A glutamate near the end of a helix, ringed by residues from a single antibody loop, was the most distinctive feature of this largely acidic site. The target was a general stress protein 17M-like domain-containing protein, and the binder was an antibody Fv.

Target sequence: MKPAVKEFHDDTELMAEVRRQASSGISKHDLYVVSHDDDRTERVAGATDANEPADLNELVGTRYTKKGEELRAIFEEFDFSSDEASDLEEKLDHGKILLLINT

Starting Fv: VH: QVQLVESGGGVAQPGRSLRLSCAASGFNVKDHFMHWVRQAPGKGLEWVAGITPLLGKTYYTDSVKGRFTISRDNSRSTLYLDINSLRAEDTAVYYCARTVFLDDGSTAFLWGLGTLVTVSS VL: DIQVTQSPSSLSAFVGDRVTITCRASQGIKKRLNWYQQKPGRAPKLLISSASILQRGVPSRFTASGSGTHFTLTISSLQPEDFATYYCQQYYSHPAPAFGGGTKVDIK

This is the structural model for those sequences.
Amino acid sequence: MKPAVKEFHDDTELMAEVRRQASSGISKHDLYVVSHDDDRTERVAGATDANEPADLNELVGTRYTKKGEELRAIFEEFDFSSDEASDLEEKLDHGKILLLINT
Amino acid sequence: QVQLVESGGGVAQPGRSLRLSCAASGFNVKDHFMHWVRQAPGKGLEWVAGITPLLGKTYYTDSVKGRFTISRDNSRSTLYLDINSLRAEDTAVYYCARTVFLDDGSTAFLWGLGTLVTVSS
Amino acid sequence: DIQVTQSPSSLSAFVGDRVTITCRASQGIKKRLNWYQQKPGRAPKLLISSASILQRGVPSRFTASGSGTHFTLTISSLQPEDFATYYCQQYYSHPAPAFGGGTKVDIK
Repeated sequence: MKPAVKEFHDDTELMAEVRRQASSGISKHDLYVVSHDDDRTERVAGATDANEPADLNELVGTRYTKKGEELRAIFEEFDFSSDEASDLEEKLDHGKILLLINT
Repeated sequence: QVQLVESGGGVAQPGRSLRLSCAASGFNVKDHFMHWVRQAPGKGLEWVAGITPLLGKTYYTDSVKGRFTISRDNSRSTLYLDINSLRAEDTAVYYCARTVFLDDGSTAFLWGLGTLVTVSS
Repeated sequence: DIQVTQSPSSLSAFVGDRVTITCRASQGIKKRLNWYQQKPGRAPKLLISSASILQRGVPSRFTASGSGTHFTLTISSLQPEDFATYYCQQYYSHPAPAFGGGTKVDIK
């Protein structure tokens, strides 16, 4: 059962969508943020508005900062085909951040 | 030192059951895609079963479905293969293997030492 | 369901010979192909990753190339320690890789 995938180039839009999912009742254990860059993934997690009551770390259960075949293998575990996994990995190579919603 | 050591092989009669074990050292089986690969005497390598790290999903080649069960004990870092209803064609060396990701970005297996299963009457 | 077919299944050669082993995939697998060497009673040893990348400690007489569906492993001057069985492995497929049927290289 494949998760829904949403892609973002803008960290602010990612944060807004994560909050929307959490507000709709999606468990944080069903939300996964994936990027190549450890610093980028951590910046998204820590880049909450100072007036926001919730941190991304409290809203997202798992964050992956992997590259190459390891990242492709993670996508394949979530039931993406080998071709789909390669395509998703390429999006990350081009600077996207992915949100996986596994319900 | 990263190592995989299989045990539990031996001579068995057709129709019996056997459990193979693979002890992992230097890493925990829970963190890696783990596999069983067999090789019949004088024959090639045949992937048999795998278990994924994150979700623990199990996969089998068609010829062993319903008879073989792959499992793991993460607290002991041990992988298992339970072989039921043994057949003569199950005679093989059984290798435990771990998926590894190489520095060049490719994927390969880290192989165990192998354990021999001989099915004979 | 990506199969790999290896040829020849066996060959006999003299020390010093140049030998070439071929692996063909039933579908395009990009460069996601490995070559292993196996000696009797031993586990396979990785020689080449990603179709062409020589592993550390493997002699330079081993070379490999290919992409898509056609791959080769070449030993430019066969040595006594090279008599073994060679396997290709595609790692494009999930969950299972597929192995070629092997090529046994015997001394002539």

All structures and binding effects here were predicted by a model, not measured. Binder residues are marked HC (heavy chain) or LC (light chain), and unmarked residues belong to the target. Numbering runs sequentially along each chain and follows no antibody scheme.

The glutamate was Glu77, held by the second HC loop, while the LC lay across Glu69, Arg72, Glu76, Ser82, Asp83 and Ser86. Each candidate was built on and compared with the best design so far, called the reference.

Candidate 1 combined HC L54F, HC K57Q and LC H94F. HC Leu54 had rested against Tyr64 and Glu77, HC Lys57 had bonded to the Glu77 backbone and paired with Asp79, and LC His94 had touched Glu76 and Ser82. According to the model, these edits likely diminished binding. No reliable pose emerged, so the loss of the Asp79 salt bridge was only a possible cause.

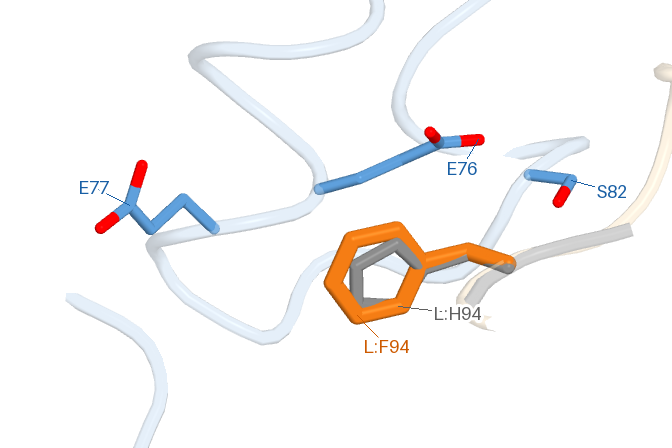
LC H94F overlaid on the reference pose, with the old side chain gray, the new one orange, and target residues Glu76, Glu77 and Ser82 blue. Dashes in these pictures mark polar contacts in a single prediction; the text follows the consensus of the predictions, so the two can differ.

Candidate 2 paired HC L54I, at the leucine against Tyr64 and Glu77, with LC K30R, at a lysine that grazed Ser86. In this variant, the predicted hold on the target was weaker. The complex could not be placed with confidence, leaving no contacts to explain why.

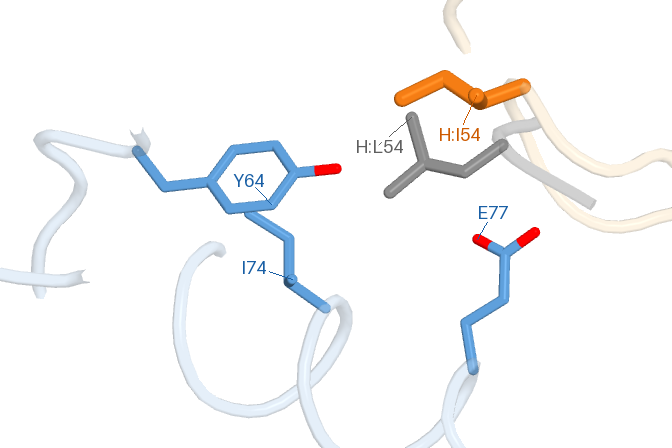
HC L54I overlaid on the reference pose beside Tyr64, Ile74 and Glu77.

Candidate 3 carried HC L55E and HC S106H. HC Leu55 had lain against Glu77 and Phe78, while HC Ser106 had only brushed Glu69. With these edits, affinity was expected to fall. The pose was uncertain, but a carboxylate would plausibly be repelled by Glu77 and make a poor partner for Phe78.

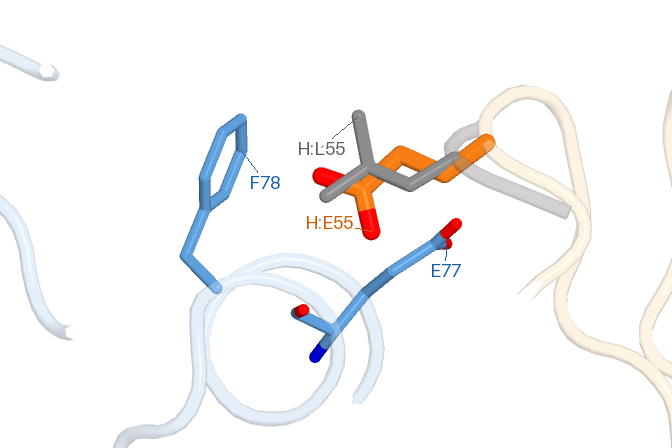
HC L55E overlaid on the reference pose beside Glu77 and Phe78.

Candidate 4 introduced HC L54H and LC P95R. HC Leu54 had contacted Tyr64 and Glu77, whereas LC Pro95 had no lasting contact. When these edits entered the reference, predicted binding improved greatly, and both were carried forward. HC His54 kept the leucine's contacts. LC Arg95 lay along Glu76 and hydrogen-bonded to the backbones of Glu76 and Phe80. A long cation reaching into an acidic patch seemed the likelier source of the gain, though neither edit was tried alone.

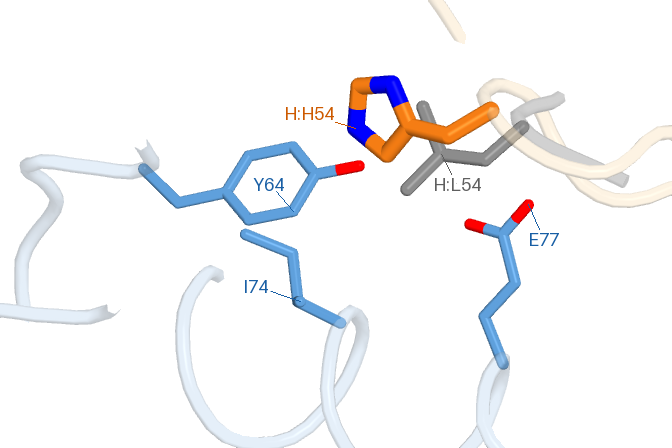
HC L54H with Tyr64, Ile74 and Glu77.

Candidate 5 made the edits HC T52K and HC Y59F. HC Thr52 had sat against Glu77 and hydrogen-bonded to it, and HC Tyr59 had skimmed Glu76, Glu77 and Asp79. The model indicated that the pair likely diminished binding sharply. It gave no dependable pose. Despite its complementary charge, lysine may have been too long to replace a small, closely fitted hydrogen-bond donor.

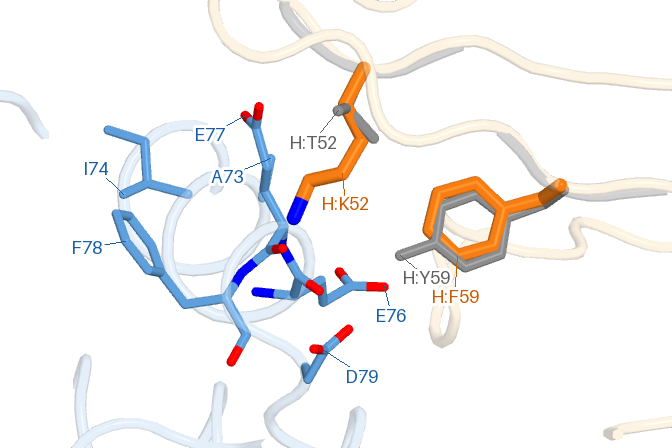
HC T52K and HC Y59F overlaid on the reference pose near Glu76, Glu77 and Asp79.

Candidate 6 joined HC T107S with LC R32H. HC Thr107 had grazed Glu69, and LC Arg32 had formed a salt bridge with Glu69 while sitting close to Arg72. In this variant, the modelled hold was stronger, and it became the reference. LC His32 hydrogen-bonded to Glu69, HC Ser107 made no steady contact, and LC Tyr92 gained contacts with Arg72 and Ser86. Histidine probably preserved a link to Glu69 while relieving repulsion between the arginines, although the HC edit may have contributed.

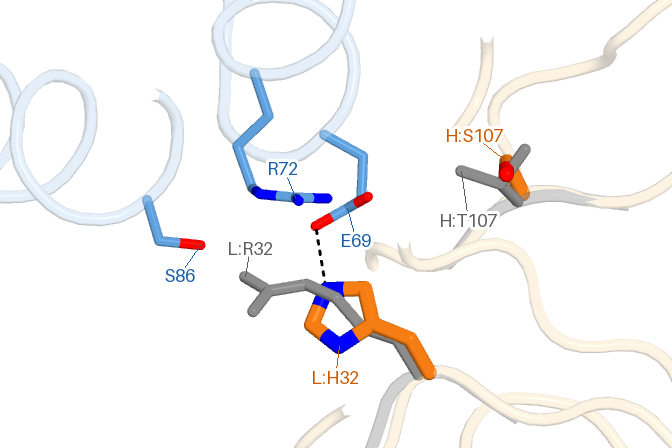
LC R32H and HC T107S with Glu69, Arg72 and Ser86.

Candidate 7 changed consecutive residues through LC Y91W, LC Y92F and LC S93T. LC Tyr91 had leaned on Glu69, LC Tyr92 had engaged Arg72, Ser82, Asp83 and Ser86, and LC Ser93 had brushed Glu76 and Ser82. For a binder carrying all three, affinity was predicted to fall steeply. LC Trp91 exchanged Glu69 packing for a backbone bond to Arg72, LC Phe92 lost the hydroxyl's bonds to Asp83 and Ser86, and LC Thr93 bonded to Ser82. Added bulk may have strained the loop, but no single edit could be blamed.

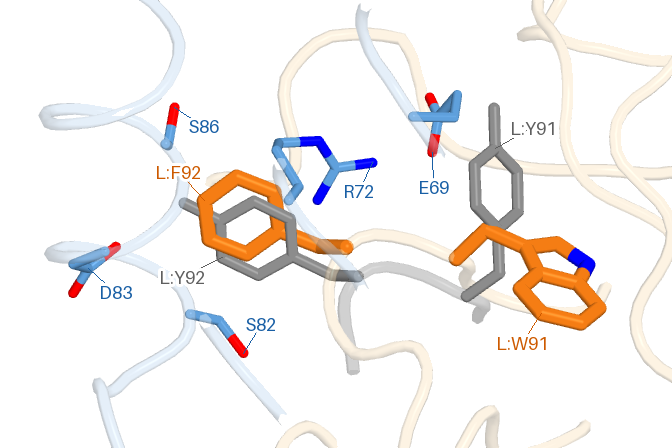
LC Y92F and LC Y91W with Glu69, Arg72, Ser82, Asp83 and Ser86.

Candidate 8 comprised HC K57V and LC S93G. The lysine had held Asp79 and the Glu77 backbone, while the serine had scarcely reached Glu76 and Ser82. When these edits were introduced, computed binding weakened greatly. HC Val57 merely grazed Glu77, and LC Gly93 stayed peripheral. Losing the lysine's salt bridge and hydrogen bond was a likely cost, and glycine may also have loosened the LC loop.

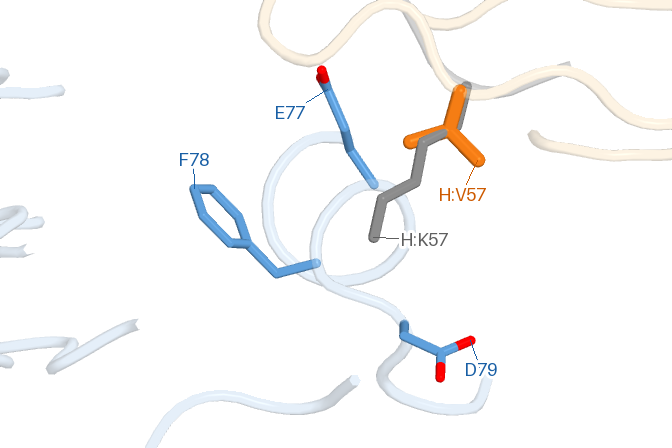
HC K57V with Glu77, Phe78 and Asp79.

Candidate 9 brought together HC L55Y and HC G105N. HC Leu55 had covered Glu77 and Phe78, and HC Gly105 had lightly touched Glu69. By the model's account, the pair likely had little effect on binding, so the reference stayed. HC Tyr55 only skimmed Tyr32, Glu77 and Asn102, and its neighbours lost hydrogen bonds to Glu77. HC Asn105, however, bonded to the backbones of Gly68 and Glu69. A gain in one loop may have offset a loss in the other.

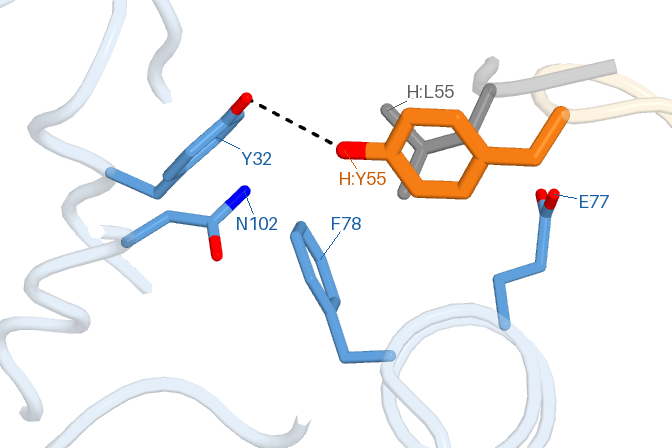
HC L55Y with target residues Tyr32, Glu77, Phe78 and Asn102.

Candidate 10 carried HC Y59Q and LC Y92F. HC Tyr59 had brushed Glu76 and Asp79, and the LC Tyr92 hydroxyl had bonded to Asp83 and Ser86. In this variant, the predicted hold was about the same, and neither edit was kept. HC Gln59 made no lasting contact, while LC Phe92 retained the backbone bonds to Arg72 and Ser82 and lay against Ser82, Asp83 and Ser86. The hydroxyl thus looked dispensable, which shifted suspicion in candidate 7 toward its other edits.

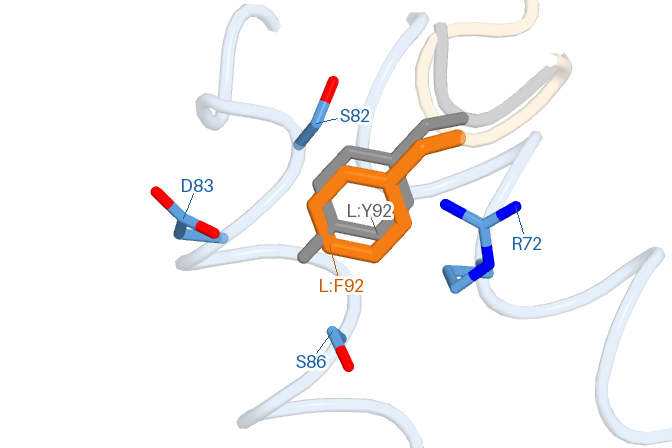
LC Y92F with Arg72, Ser82, Asp83 and Ser86.

Candidate 11 paired HC P53R, at a proline resting on Glu77, with LC S93K, at the serine bordering Glu76 and Ser82. With both in the binder, affinity was expected to drop sharply. HC Arg53 formed a salt bridge with Glu70 but came close to Lys66. LC Lys93 found no new partner, and LC Tyr92 lost some contact with Asp83 and Ser86. Repulsion from Lys66 or altered loop shapes may have outweighed the new ion pair.

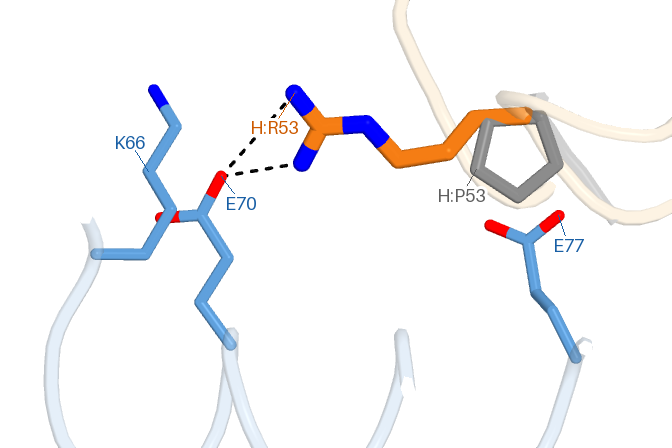
HC P53R with Lys66, Glu70 and Glu77.

Candidate 12 combined HC G56P, LC H32Y and LC S93G. HC Gly56 had grazed Glu77, LC His32 had hydrogen-bonded to Glu69, and LC Ser93 had skimmed Glu76 and Ser82. Once these were placed in the reference, predicted binding weakened. LC Tyr32 pressed against Glu69 and Arg72 without the hydrogen bond, and the other new residues stayed marginal. HC Lys57 also lost its bond to the Glu77 backbone, perhaps because of the adjacent proline. Either lost bond could have mattered.

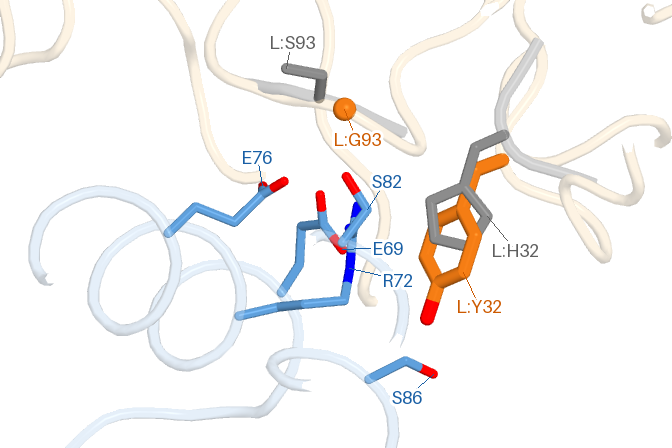
LC H32Y and LC S93G with Glu69, Arg72, Glu76 and Ser82.

Candidate 13 consisted of HC P53I, HC F101W and LC S93N. HC Pro53 had touched Glu77, HC Phe101 had covered Glu69, Glu70 and Ala73, and LC Ser93 had bordered Glu76 and Ser82. The model suggested that the set likely diminished binding. HC Ile53 made a backbone bond to Glu77, the other new residues matched their predecessors' contacts, and LC Tyr92 lost its bond to Ser86. These small shifts did not explain the decline.

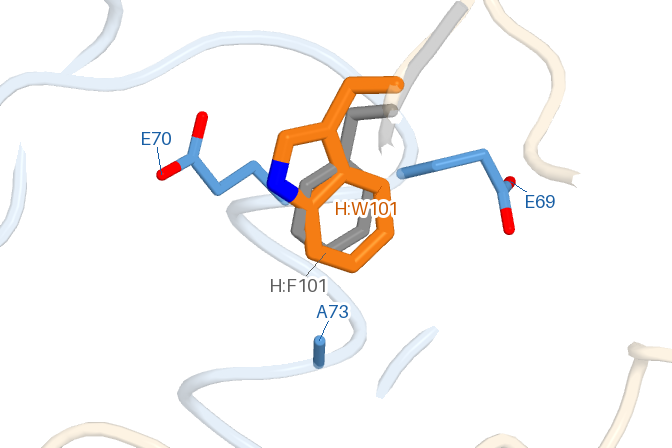
HC F101W with Glu69, Glu70 and Ala73.

Candidate 14 introduced HC G56I, HC Y59D and HC G105N. HC Gly56 had only brushed Glu77, as HC Tyr59 had Glu76 and Asp79, and HC Gly105 had Glu69. In this variant, the computed hold was stronger, and all three edits passed into the reference. HC Asn105 bonded to the Glu69 backbone, HC Ile56 stayed marginal, and HC Asp59 had no steady partner. Nearby, HC His54 gained packing against Ile74 and a hydrogen bond to Glu77. The asparagine's bond may have paid off here because the grip on Glu77 survived, unlike in candidate 9, but the credit could not be divided.

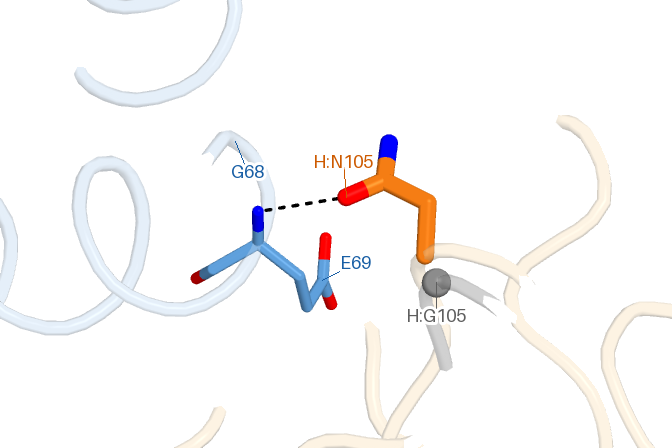
HC G105N with Gly68 and Glu69.

Candidate 15 carried HC F101W and LC Y92K. HC Phe101 had lain over Glu69, Glu70 and Ala73, and LC Tyr92 over Arg72, Ser82, Asp83 and Ser86. For a binder with this pair, affinity was predicted to fall. HC Trp101 kept the same partners. LC Lys92 gained a salt bridge with Asp83 but packed only against Ser82, and LC His32 lost its bond to Glu69. The ion pair probably did not replace the ring's broad surface, though the tryptophan may also have cost something.

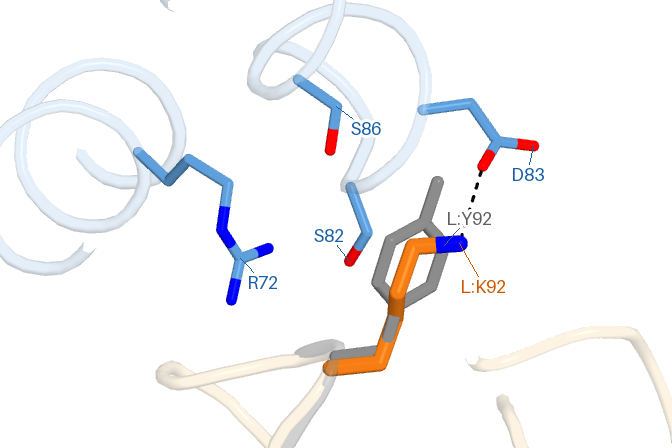
LC Y92K with Arg72, Ser82, Asp83 and Ser86.

Candidate 16 combined HC F33S, HC P53L and LC H94F. HC Phe33 had touched Ala73 and Glu77, HC Pro53 had touched Glu77, and LC His94 had rested on Ala73 while bonding to Glu69 and Glu76. When these edits were introduced, modelled binding was essentially unchanged, and the reference stood. HC Ser33 and HC Leu53 made little or no contact, while LC Phe94 spread across Glu69, Arg72, Ala73 and Glu76. Either its packing compensated, or the lost contacts had been worth little.

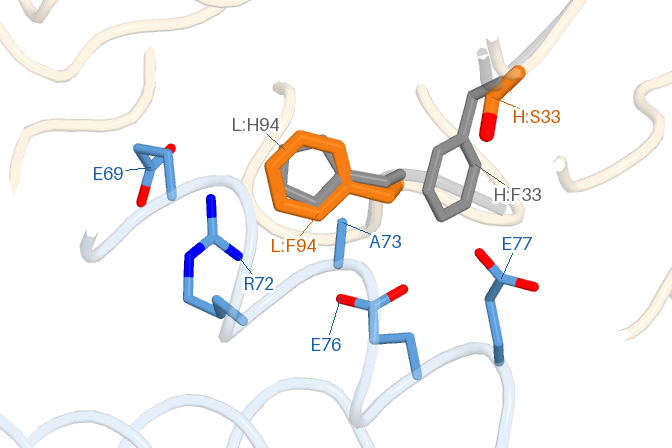
LC H94F and HC F33S with Glu69, Arg72, Ala73, Glu76 and Glu77.

Candidate 17 made the edits HC N105V, HC S107K and LC S93D. HC Asn105 had bonded to the Glu69 backbone, HC Ser107 had grazed Glu69, and LC Ser93 had brushed Glu76 and Ser82. Judging by the model, the edits likely diminished binding greatly. HC Val105 lost the hydrogen bond, HC Lys107 found no lasting partner, and LC Asp93 sat close to Glu76. The missing bond and repulsion between carboxylates were both plausible causes.

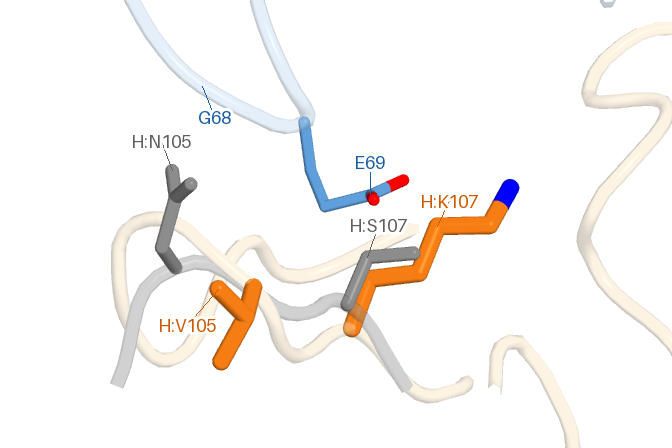
HC N105V and HC S107K with Gly68 and Glu69.

Candidate 18 paired HC F33L, at the ring touching Ala73 and Glu77, with LC Y92W, at the ring spanning Arg72, Ser82, Asp83 and Ser86. In this variant, the predicted hold was about the same, and the edits were not kept. HC Leu33 lost steady contact, while LC Trp92 preserved the backbone bonds, most of the packing and a hydrogen bond to Asp83. Another aromatic ring apparently served about as well as tyrosine.

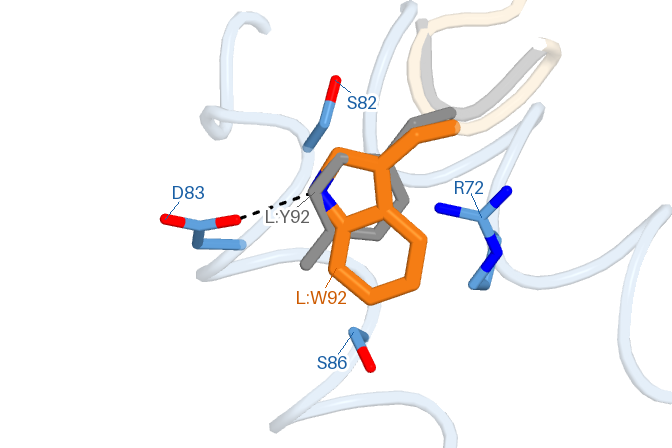
LC Y92W with Arg72, Ser82, Asp83 and Ser86.

The best design overall was candidate 14, which carried HC L54H, G56I, Y59D, G105N and T107S together with LC R32H and P95R. It was predicted to bind far better than the starting Fv, and its interface was modelled with confidence.

Final Fv: VH: QVQLVESGGGVAQPGRSLRLSCAASGFNVKDHFMHWVRQAPGKGLEWVAGITPHLIKTDYTDSVKGRFTISRDNSRSTLYLDINSLRAEDTAVYYCARTVFLDDNSSAFLWGLGTLVTVSS VL: DIQVTQSPSSLSAFVGDRVTITCRASQGIKKHLNWYQQKPGRAPKLLISSASILQRGVPSRFTASGSGTHFTLTISSLQPEDFATYYCQQYYSHRAPAFGGGTKVDIK

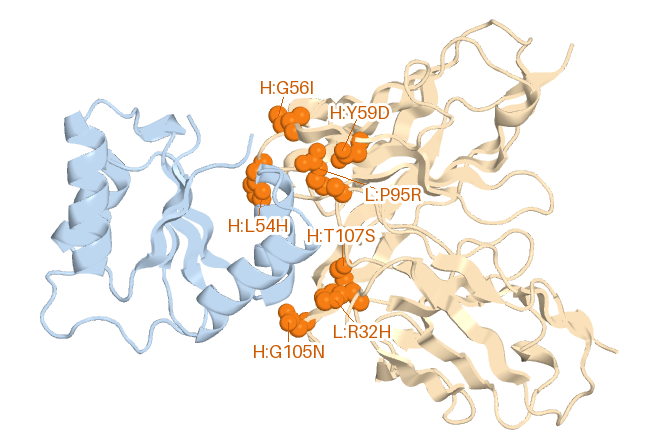
The whole final complex, with the target pale blue, the binder pale orange, and side chains that differ from the start as orange spheres.

The predictions favored a close fit around Glu77, built from a small hydrogen-bond donor at HC 52, histidine at HC 54 against Tyr64 and Ile74, and leucine at HC 55 against Phe78. They favored long cations at HC 57 and LC 95, both of which paired with Asp79 in the final model. Around Glu69, they preferred phenylalanine at HC 101 and neutral donors, namely asparagine at HC 105 and histidine at LC 32, next to Arg72. LC 92 appeared to need an aromatic ring more than a hydroxyl, LC 94 accepted histidine or phenylalanine, and HC 33 seemed tolerant. Because edits always came in groups, each of these preferences remained an inference.

The predictions disfavored candidates that put lysine at HC 52, removed the cation at HC 57, or enlarged HC 101 or LC 91 to tryptophan. Every candidate that replaced LC Ser93 also fared worse, despite that residue's slight contact. Positive charge was no general remedy on this acidic surface. The favored designs placed it near Asp79, preserved the existing packing, and avoided setting like charges against Lys66, Arg72, Glu76 or Glu77.